The surface that this nanobody covered on its target, a Roadblock/LAMTOR2 domain-containing protein from Neptuniibacter, consisted of a helical face, the edge of a neighboring β-strand and a loop leading into that strand. All structures and binding outcomes described here were computed, and none was measured.

Target sequence: MNELLSRVDKPGVIECSCLLKGKEILVTSFTKDYKSYETVGKQAFLYVFQSAVKNHSRHNEAHLHIGDMRLSGFKLKPGLVLVCLSKKDANIMKVRHNMHEFYRMFLQSRVKKSLTT

Starting nanobody sequence: EVKLVESGGGLVQPGGSLRLSCAASGGISDFVIMGWYRQTPGKQRDLVADITSSGKTRYGDSVKGRFTISRDNTKNTVYLQMNSLKPEDTAVYYCARFDIYVGGRVIEANLYWGQGTQVTVSS

Here is the predicted structure of the unmutated complex.
């Protein structure tokens, strides 16, 4: 498991996560049981954020509801998205807090440079 | 309440054609994206094709040039025309619908799946 993702993953809040660069997964904590959600997220968040841009939206956060699960995406920078999986009944404010804390760490720790190589 | 019903699957020989349809009911959103994913046993669902409410299309690399997605003018039904079918296209094909809501600060979306229709390409 990548140490970077352990900073956002929290059982009962964020079950697993990945970093998506374009259509490529850079790092992931998605296990076999959740892999289908990773595949959906890879395709969906590129598309969802593209649709928002076409409507002159500057949204950097999206939530996709699938059955009893939620995929949450946060655009860290153009072309780089944090994707998190949570149960639908998990506290969304805690989910968003963890994602926003990850973003703050991304900006502060220069993790942004290492992910962009 | 969104409900998706796929039809048109079946058995076809290599090089043959099939036309899938997906009828949708319900749902109101700012944007609707509908399309098809496919899945073989033990594997993930992969994007085959989708189409936006404005008619913009996308295709998976393995089906470009062979498959065509379209929608009728009511936006309640999408079609997948599958030509030059290969044994590798054998899968359960699932209709998918994304209802996208662009809010003030966040985007919300719902993903709905159909029940699936079997496509088998075999001699």
């Amino acid at each position: 498991m990548n140490e970077l993702l352990s900073r956002v993953d929290k059982p009962g809040v964020i079950e697993c996560s990945c970093l998506l660069k374009g259509k490529e997964i850079l790092v992931t904590s998605f296990t076999k049981d959740y892999k289908s959600y990773e595949t959906v997220g890879k395709q969906a968040f590129l598309y969802v954020f593209q649709s928002a841009v076409k409507n002159h939206s500057r949204h950097n956060e999206a939530h996709l509801h699938i059955g009893d699960m939620r995929l949450s995406g946060f655009k860290l920078k153009p072309g780089l998205v944090l994707v998190c999986l949570s149960k639908k009944d998990a506290n969304i404010m805690k989910v968003r807090h963890n994602m926003h804390e990850f973003y703050r760490m991304f900006l502060q720790s220069r993790v942004k440079k290492s992910l962009t190589t | 309440e969104v409900k998706l019903v796929e039809s048109g699957g079946g058995l076809v020989q290599p090089g043959g054609s099939l036309r899938l349809s997906c009828a949708a009911s319900g749902g109101i959103s700012d944007f609707v994206i509908m399309g098809w994913y496919r899945q073989t046993p033990g594997k993930q669902r992969d994007l085959v094709a989708d189409i936006t409410s404005s008619g913009k299309t996308r295709y998976g690399d393995s089906v470009k040039g062979r498959f065509t997605i379209s929608r009728d003018n009511t936006k309640n039904t999408v079609y997948l025309q599958m030509n030059s079918l290969k044994p590798e296209d054998t899968a359960v094909y699932y209709c998918a619908r994304f209802d996208i809501y662009v809010g003030g600060r966040v985007i919300e979306a719902n993903l709905y799946w159909g029940q699936g229709t079997q496509v088998t390409v075999s001699s």

Residues are numbered sequentially along each chain, not by an antibody scheme. In the starting model, the binder's CDR3 lay along the strand edge, where its I107, A109 and L111 made backbone hydrogen bonds with target E61, H63 and H65. Residues of CDR1 and CDR2 gathered around target Y47, and the framework met the helical surface near target T39 and Q43. Each mutant was made from the best design so far, called the parent, and compared with it. All replacements were in the binder.

## Mutant 1: V106I

Carrying V106I, the nanobody was predicted to bind about as well as the parent. Valine at this CDR3 position rested against target E61, and isoleucine did the same. The extra methyl group found no new partner, and valine was retained.

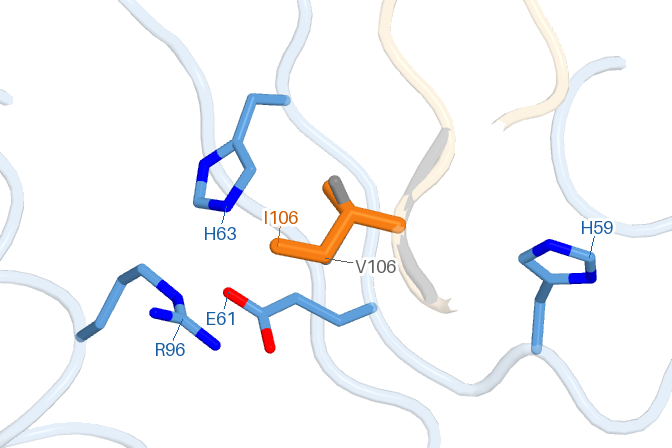
V106I is shown near target H59, E61, H63 and R96, with the old side chain in gray, the new one in orange and target residues in blue. In every panel, a dashed line is a polar contact in that particular model; some don't hold up in repeat predictions, and the text doesn't count them.

## Mutant 2: F98I

F98I, compared with the parent, was predicted to enhance affinity. In CDR3, F98 had touched target A44 and L64. The smaller isoleucine kept the A44 contact, while binder I100 settled against target V48. Removing the ring may have let the loop fit more closely against the helix. This mutant became the parent.

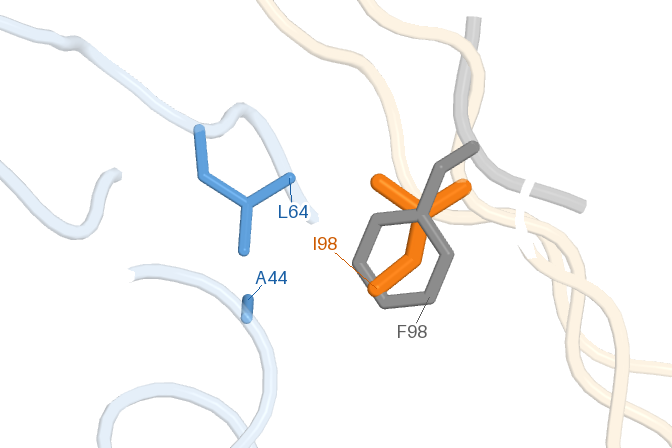
F98I is shown with target A44 and L64.

## Mutant 3: I33V/A109M

Where I33V/A109M was made, predicted affinity climbed. In CDR1, V33 stayed against target Y47, although nearby binder F31 lost its contact with target N55. In CDR3, A109 had packed only against target L64. Methionine kept the backbone hydrogen bonds to target H63 and H65 and spread its packing over A44, F45, V48, H63 and L64.

A long, flexible, nonpolar side chain suits such a hydrophobic space between helix and strand. That made A109M the likelier source of the gain, though it was not tested alone. Both replacements were carried forward.

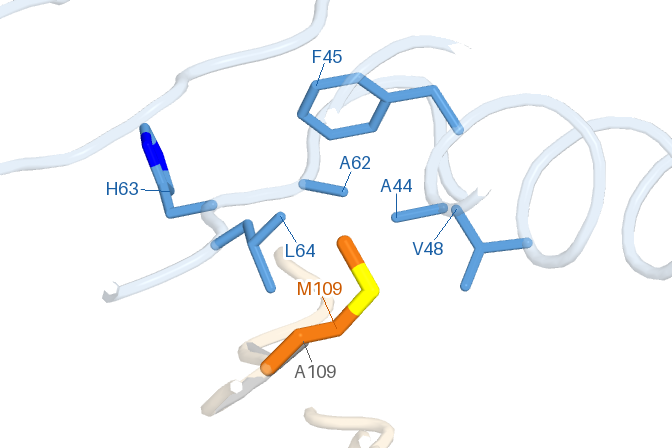
A109M is shown among target A44, F45, V48, A62, H63 and L64.

## Mutant 4: I100L/M109E

In the prediction, I100L/M109E seemed highly unfavorable to binding. The parent's I100 had leaned on target V48, and M109 had occupied the adjoining hydrophobic pocket. The mutant could not be placed reliably on the target, so its contacts were unknown. Burying a carboxylate among nonpolar groups is costly and offered a plausible explanation, but the changed branching at position 100 may also have contributed. Neither replacement was kept.

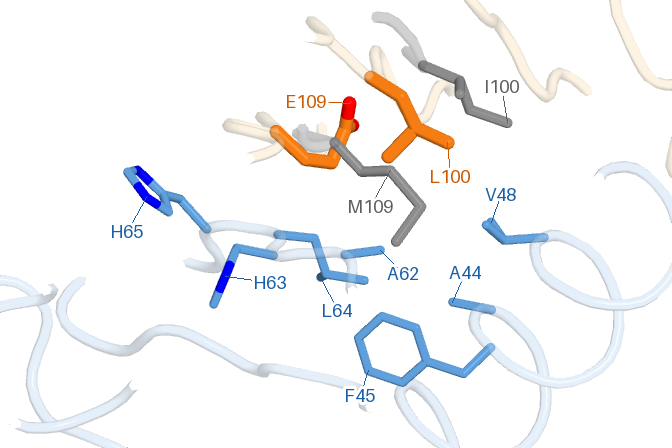
I100L/M109E is shown with target A44, F45, V48 and strand residues A62 to H65.

## Mutant 5: S29A/V102Y

With S29A/V102Y, the nanobody was expected to bind much like the parent. Position 29 in CDR1 made no lasting contact as either serine or alanine. In CDR3, V102 had packed against target H59, whereas tyrosine made a backbone hydrogen bond to H59 and reached target V48. Binder E108 meanwhile lost its packing against target H63. These changes may have offset one another, and the parent was retained.

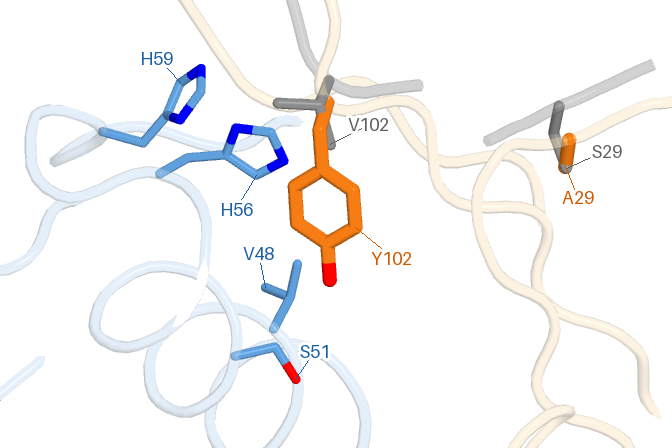
S29A/V102Y is shown with target V48, S51, H56 and H59.

## Mutant 6: R105K/N110D

R105K/N110D was predicted to preserve the parent's affinity. Both CDR3 positions were marginal to the interface. R105 had grazed target H59 and E61, and lysine grazed only H59. Residue 110 brushed target L64 and H65 whether it was neutral or negatively charged. So little contact probably left little to gain or lose, and the pair was not adopted.

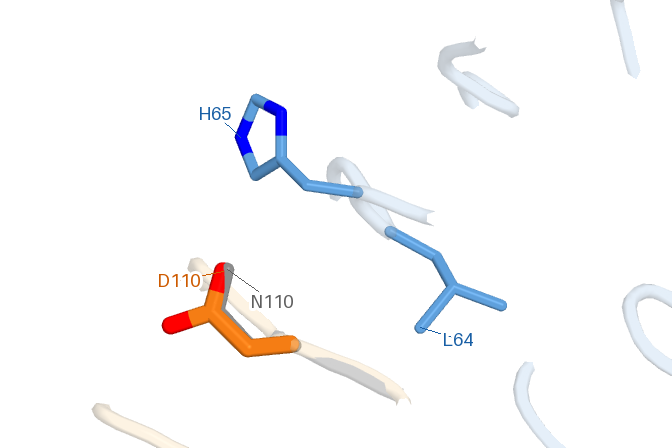
N110D is shown beside target L64 and H65.

## Mutant 7: V106R/N110D

Where V106R/N110D was introduced, computed affinity was preserved. Arginine lay against target E61, as valine had, but also brought its positive charge close to target R96. Any attraction to the glutamate may have been canceled by that repulsion. D110 again made only glancing contact with target L64 and H65, and the parent stayed unchanged.

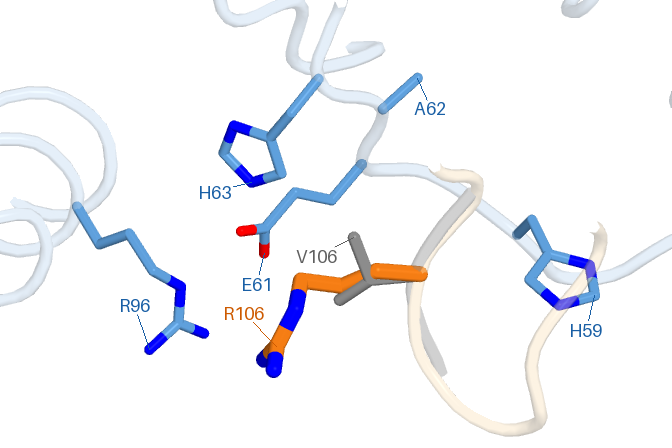
V106R is shown with target H59, E61, A62, H63 and R96.

## Mutant 8: V102Y/V106Q

V102Y/V106Q, when placed in the parent, seemed inconsequential for predicted binding. Y102 again exchanged packing on target H59 for a backbone hydrogen bond, but this time it lay against target V53 and H56. Its differing partners in two mutants suggested that the ring had no single preferred site. Q106 kept the contact with target E61 and added H63. Neither replacement was carried forward.

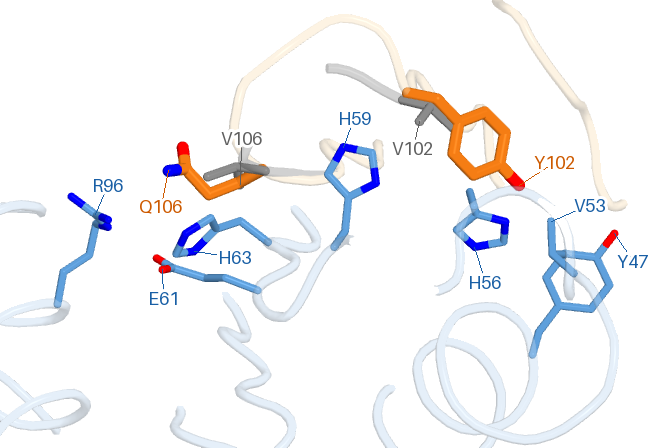
V102Y/V106Q is shown with target residues including V53, H56, H59, E61 and H63.

## Mutant 9: F31E/K56R

Carrying F31E/K56R, the nanobody was predicted to be a stronger binder than the parent. Neither F31 in CDR1 nor K56 in CDR2 had held a steady contact in that parent. Glutamate formed hydrogen bonds with target Y47 and H56 and packed against V53, while arginine only skimmed target A52. Binder I107 also gained a contact with target H56.

An idle aromatic ring had thus given way to a hydrogen-bond acceptor within reach of two potential donors. This suggested a larger role for F31E, although the two replacements were never separated. The double mutant became the parent.

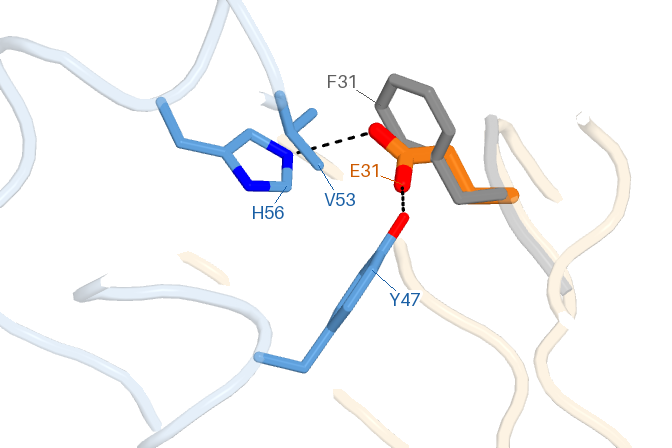
F31E is shown with target Y47, V53 and H56.

## Mutant 10: V106N/M109T

V106N/M109T, compared with the parent, was predicted to reduce affinity sharply. No dependable bound arrangement emerged to show what became of the V106 contact with target E61 or of the pocket around M109. Position 106 had already tolerated isoleucine, arginine and glutamine, so suspicion fell on M109T. Threonine lacks the reach of methionine and, unlike the original alanine, would bring a branched, polar group into the nonpolar site. The pair was discarded.

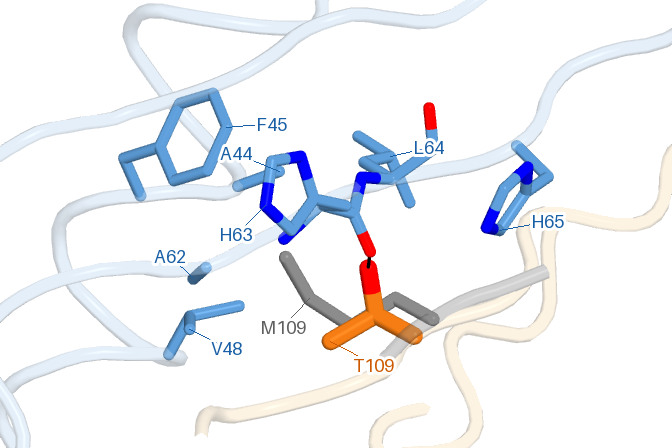
M109T is shown with target A44, F45, V48 and A62 to H65.

## Mutant 11: I107Q/M109T

Where I107Q/M109T was made, predicted affinity fell steeply, and the binder's position was again uncertain. In the parent, I107 had packed against target V48, H56, H59 and A62. Alternate residues of a strand point the same way, and I107 and M109 both touched target V48. Making both polar probably removed the hydrophobic support for the strand pairing, although the separate cost of I107Q could not be judged. The parent was retained.

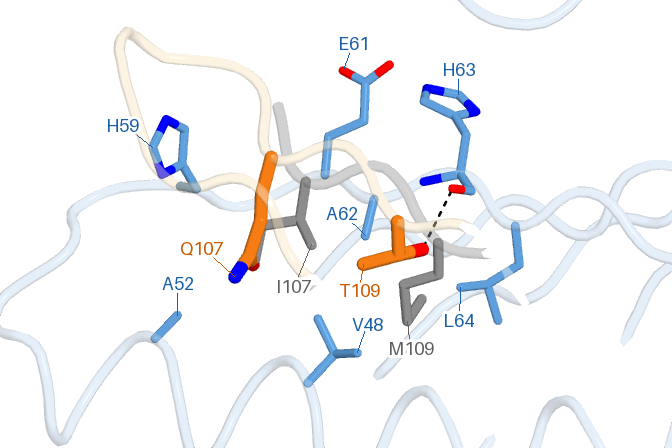
I107Q/M109T is shown with target V48, A52, H59 and E61 to L64.

## Mutant 12: T52S/V102Y

T52S/V102Y appeared favorable to binding when modelled in the parent. In CDR2, T52 had simply packed against target Y47, and serine added a hydrogen bond to that contact. V102 had by now only brushed target N55, H56 and H59, while tyrosine made a backbone hydrogen bond to H59. Binder R58 gained packing against target Y47, but hydrogen bonds were lost from binder E31, R58 and G103 to target H56, Q43 and H59, respectively.

Two earlier mutants containing V102Y had brought no gain, which pointed toward a better fit around Y47 once the threonine methyl was gone. The parent had changed since then, however, so the credit remained uncertain. Both replacements were carried forward.

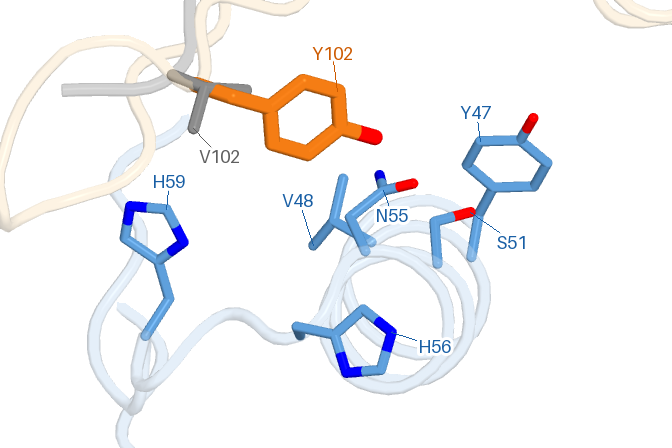
V102Y is shown with target Y47, V48, S51, N55, H56 and H59.

## Mutant 13: V33I/S52W

Bearing V33I/S52W, the nanobody was expected to be a weaker binder than the parent. Both larger side chains still touched target Y47, but the serine's hydrogen bond was gone. Binder R58 left Y47 and regained a hydrogen bond to target Q43, while framework Y37 lost its packing against Q43. Added bulk may have crowded the residues surrounding the target tyrosine. Neither replacement was kept.

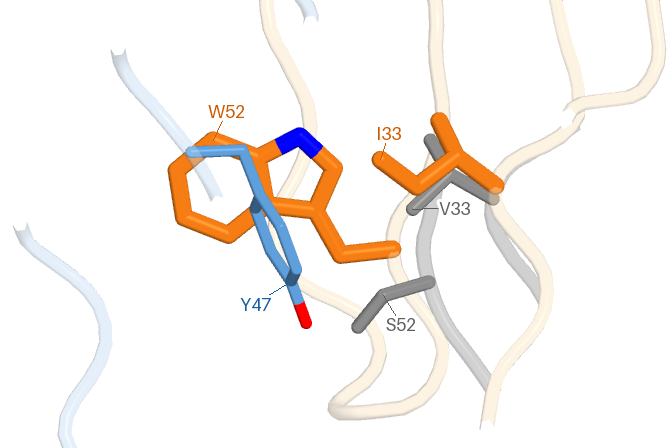
V33I/S52W is shown with target Y47.

## Mutant 14: I98L/V106I

I98L/V106I was predicted to leave affinity about where it stood. In this parent, I98 made only light contact with target A44 and L64, and leucine packed more definitely against A44. At position 106, isoleucine kept the contact with target E61 but lacked valine's contact with H63. These were small exchanges among similar aliphatic groups, and the parent was retained.

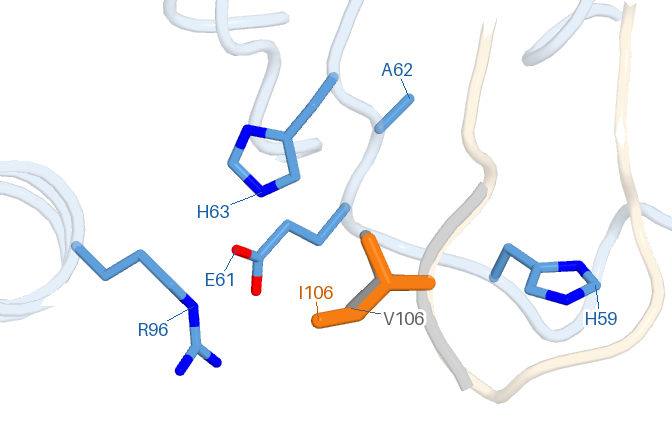
V106I is shown with target H59, E61, A62, H63 and R96.

## Mutant 15: G104A

Where G104A was made, modelled affinity held steady. This CDR3 glycine had formed a backbone hydrogen bond to target H59, which alanine scarcely touched. Binder Y102 also lost its bond to H59, but G103 gained one, and E108 packed against target H63. The loop apparently had more than one way to hold the histidine. Glycine was kept.

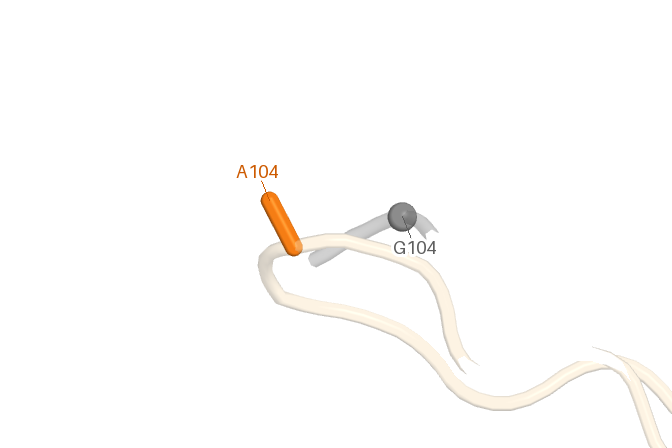
G104A is shown with no target residue close enough to be drawn.

## Mutant 16: V33M

V33M, when placed in the parent, seemed to matter little to predicted binding. Methionine lay against target Y47, as valine had. Binder S52 lost its hydrogen bond to Y47, R58 its packing on the same residue, and Y37 its contact with target Q43, while framework Q44 gained a hydrogen bond to target S36. The contacts did not explain why these losses cost so little. The replacement was not adopted.

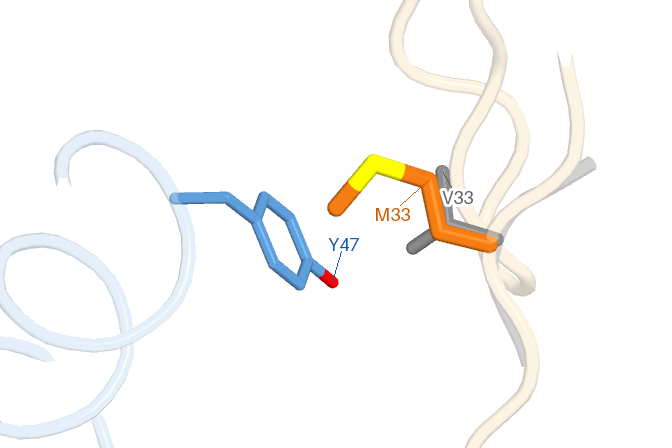
V33M is shown beside target Y47.

## The resulting design

The best design was mutant 12, which carried F31E/I33V/T52S/K56R/F98I/V102Y/A109M. It was predicted to bind far better than the starting nanobody, and its interface was modelled with confidence.

Final sequence: EVKLVESGGGLVQPGGSLRLSCAASGGISDEVVMGWYRQTPGKQRDLVADISSSGRTRYGDSVKGRFTISRDNTKNTVYLQMNSLKPEDTAVYYCARIDIYYGGRVIEMNLYWGQGTQVTVSS

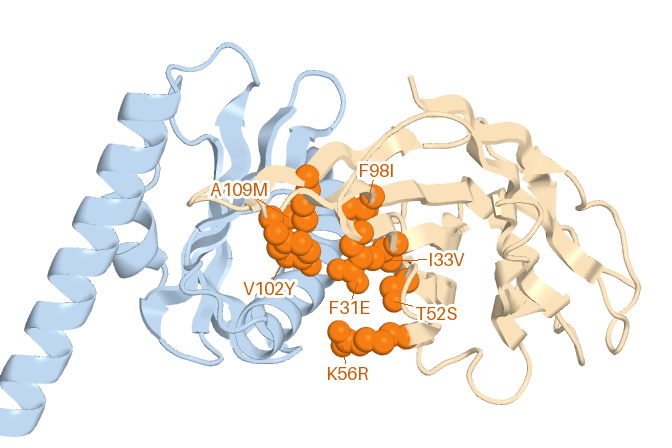
The whole final complex is shown with the target in pale blue, the binder in pale orange and the side chains that differ from the start as orange spheres.

## What the target asked of a binder

The predictions favored a CDR3 paired through its backbone with target E61, H63 and H65 and supported by nonpolar side chains. Binder I107 lay against target V48 and A62, M109 reached among A44, F45, V48 and L64, and L111 covered V40 and I66. At binder position 98, isoleucine was preferred to phenylalanine, and leucine appeared comparable.

Around target Y47, the favored arrangement combined compact binder residues, V33 and S52, with hydrogen bonds from E31 and S52. In the final model, binder R56 also lay against Y47 and bonded to target Q50 and S51, while the framework covered the helical surface from target K35 to Q43.

The replacements tried at binder positions 29, 104, 105, 106 and 110 offered no evident gain. The predictions argued against adding bulk at 33 and 52 together, and most strongly against a polar or charged side chain at 109, a feature shared by all three double mutants that lost a reliable binding mode.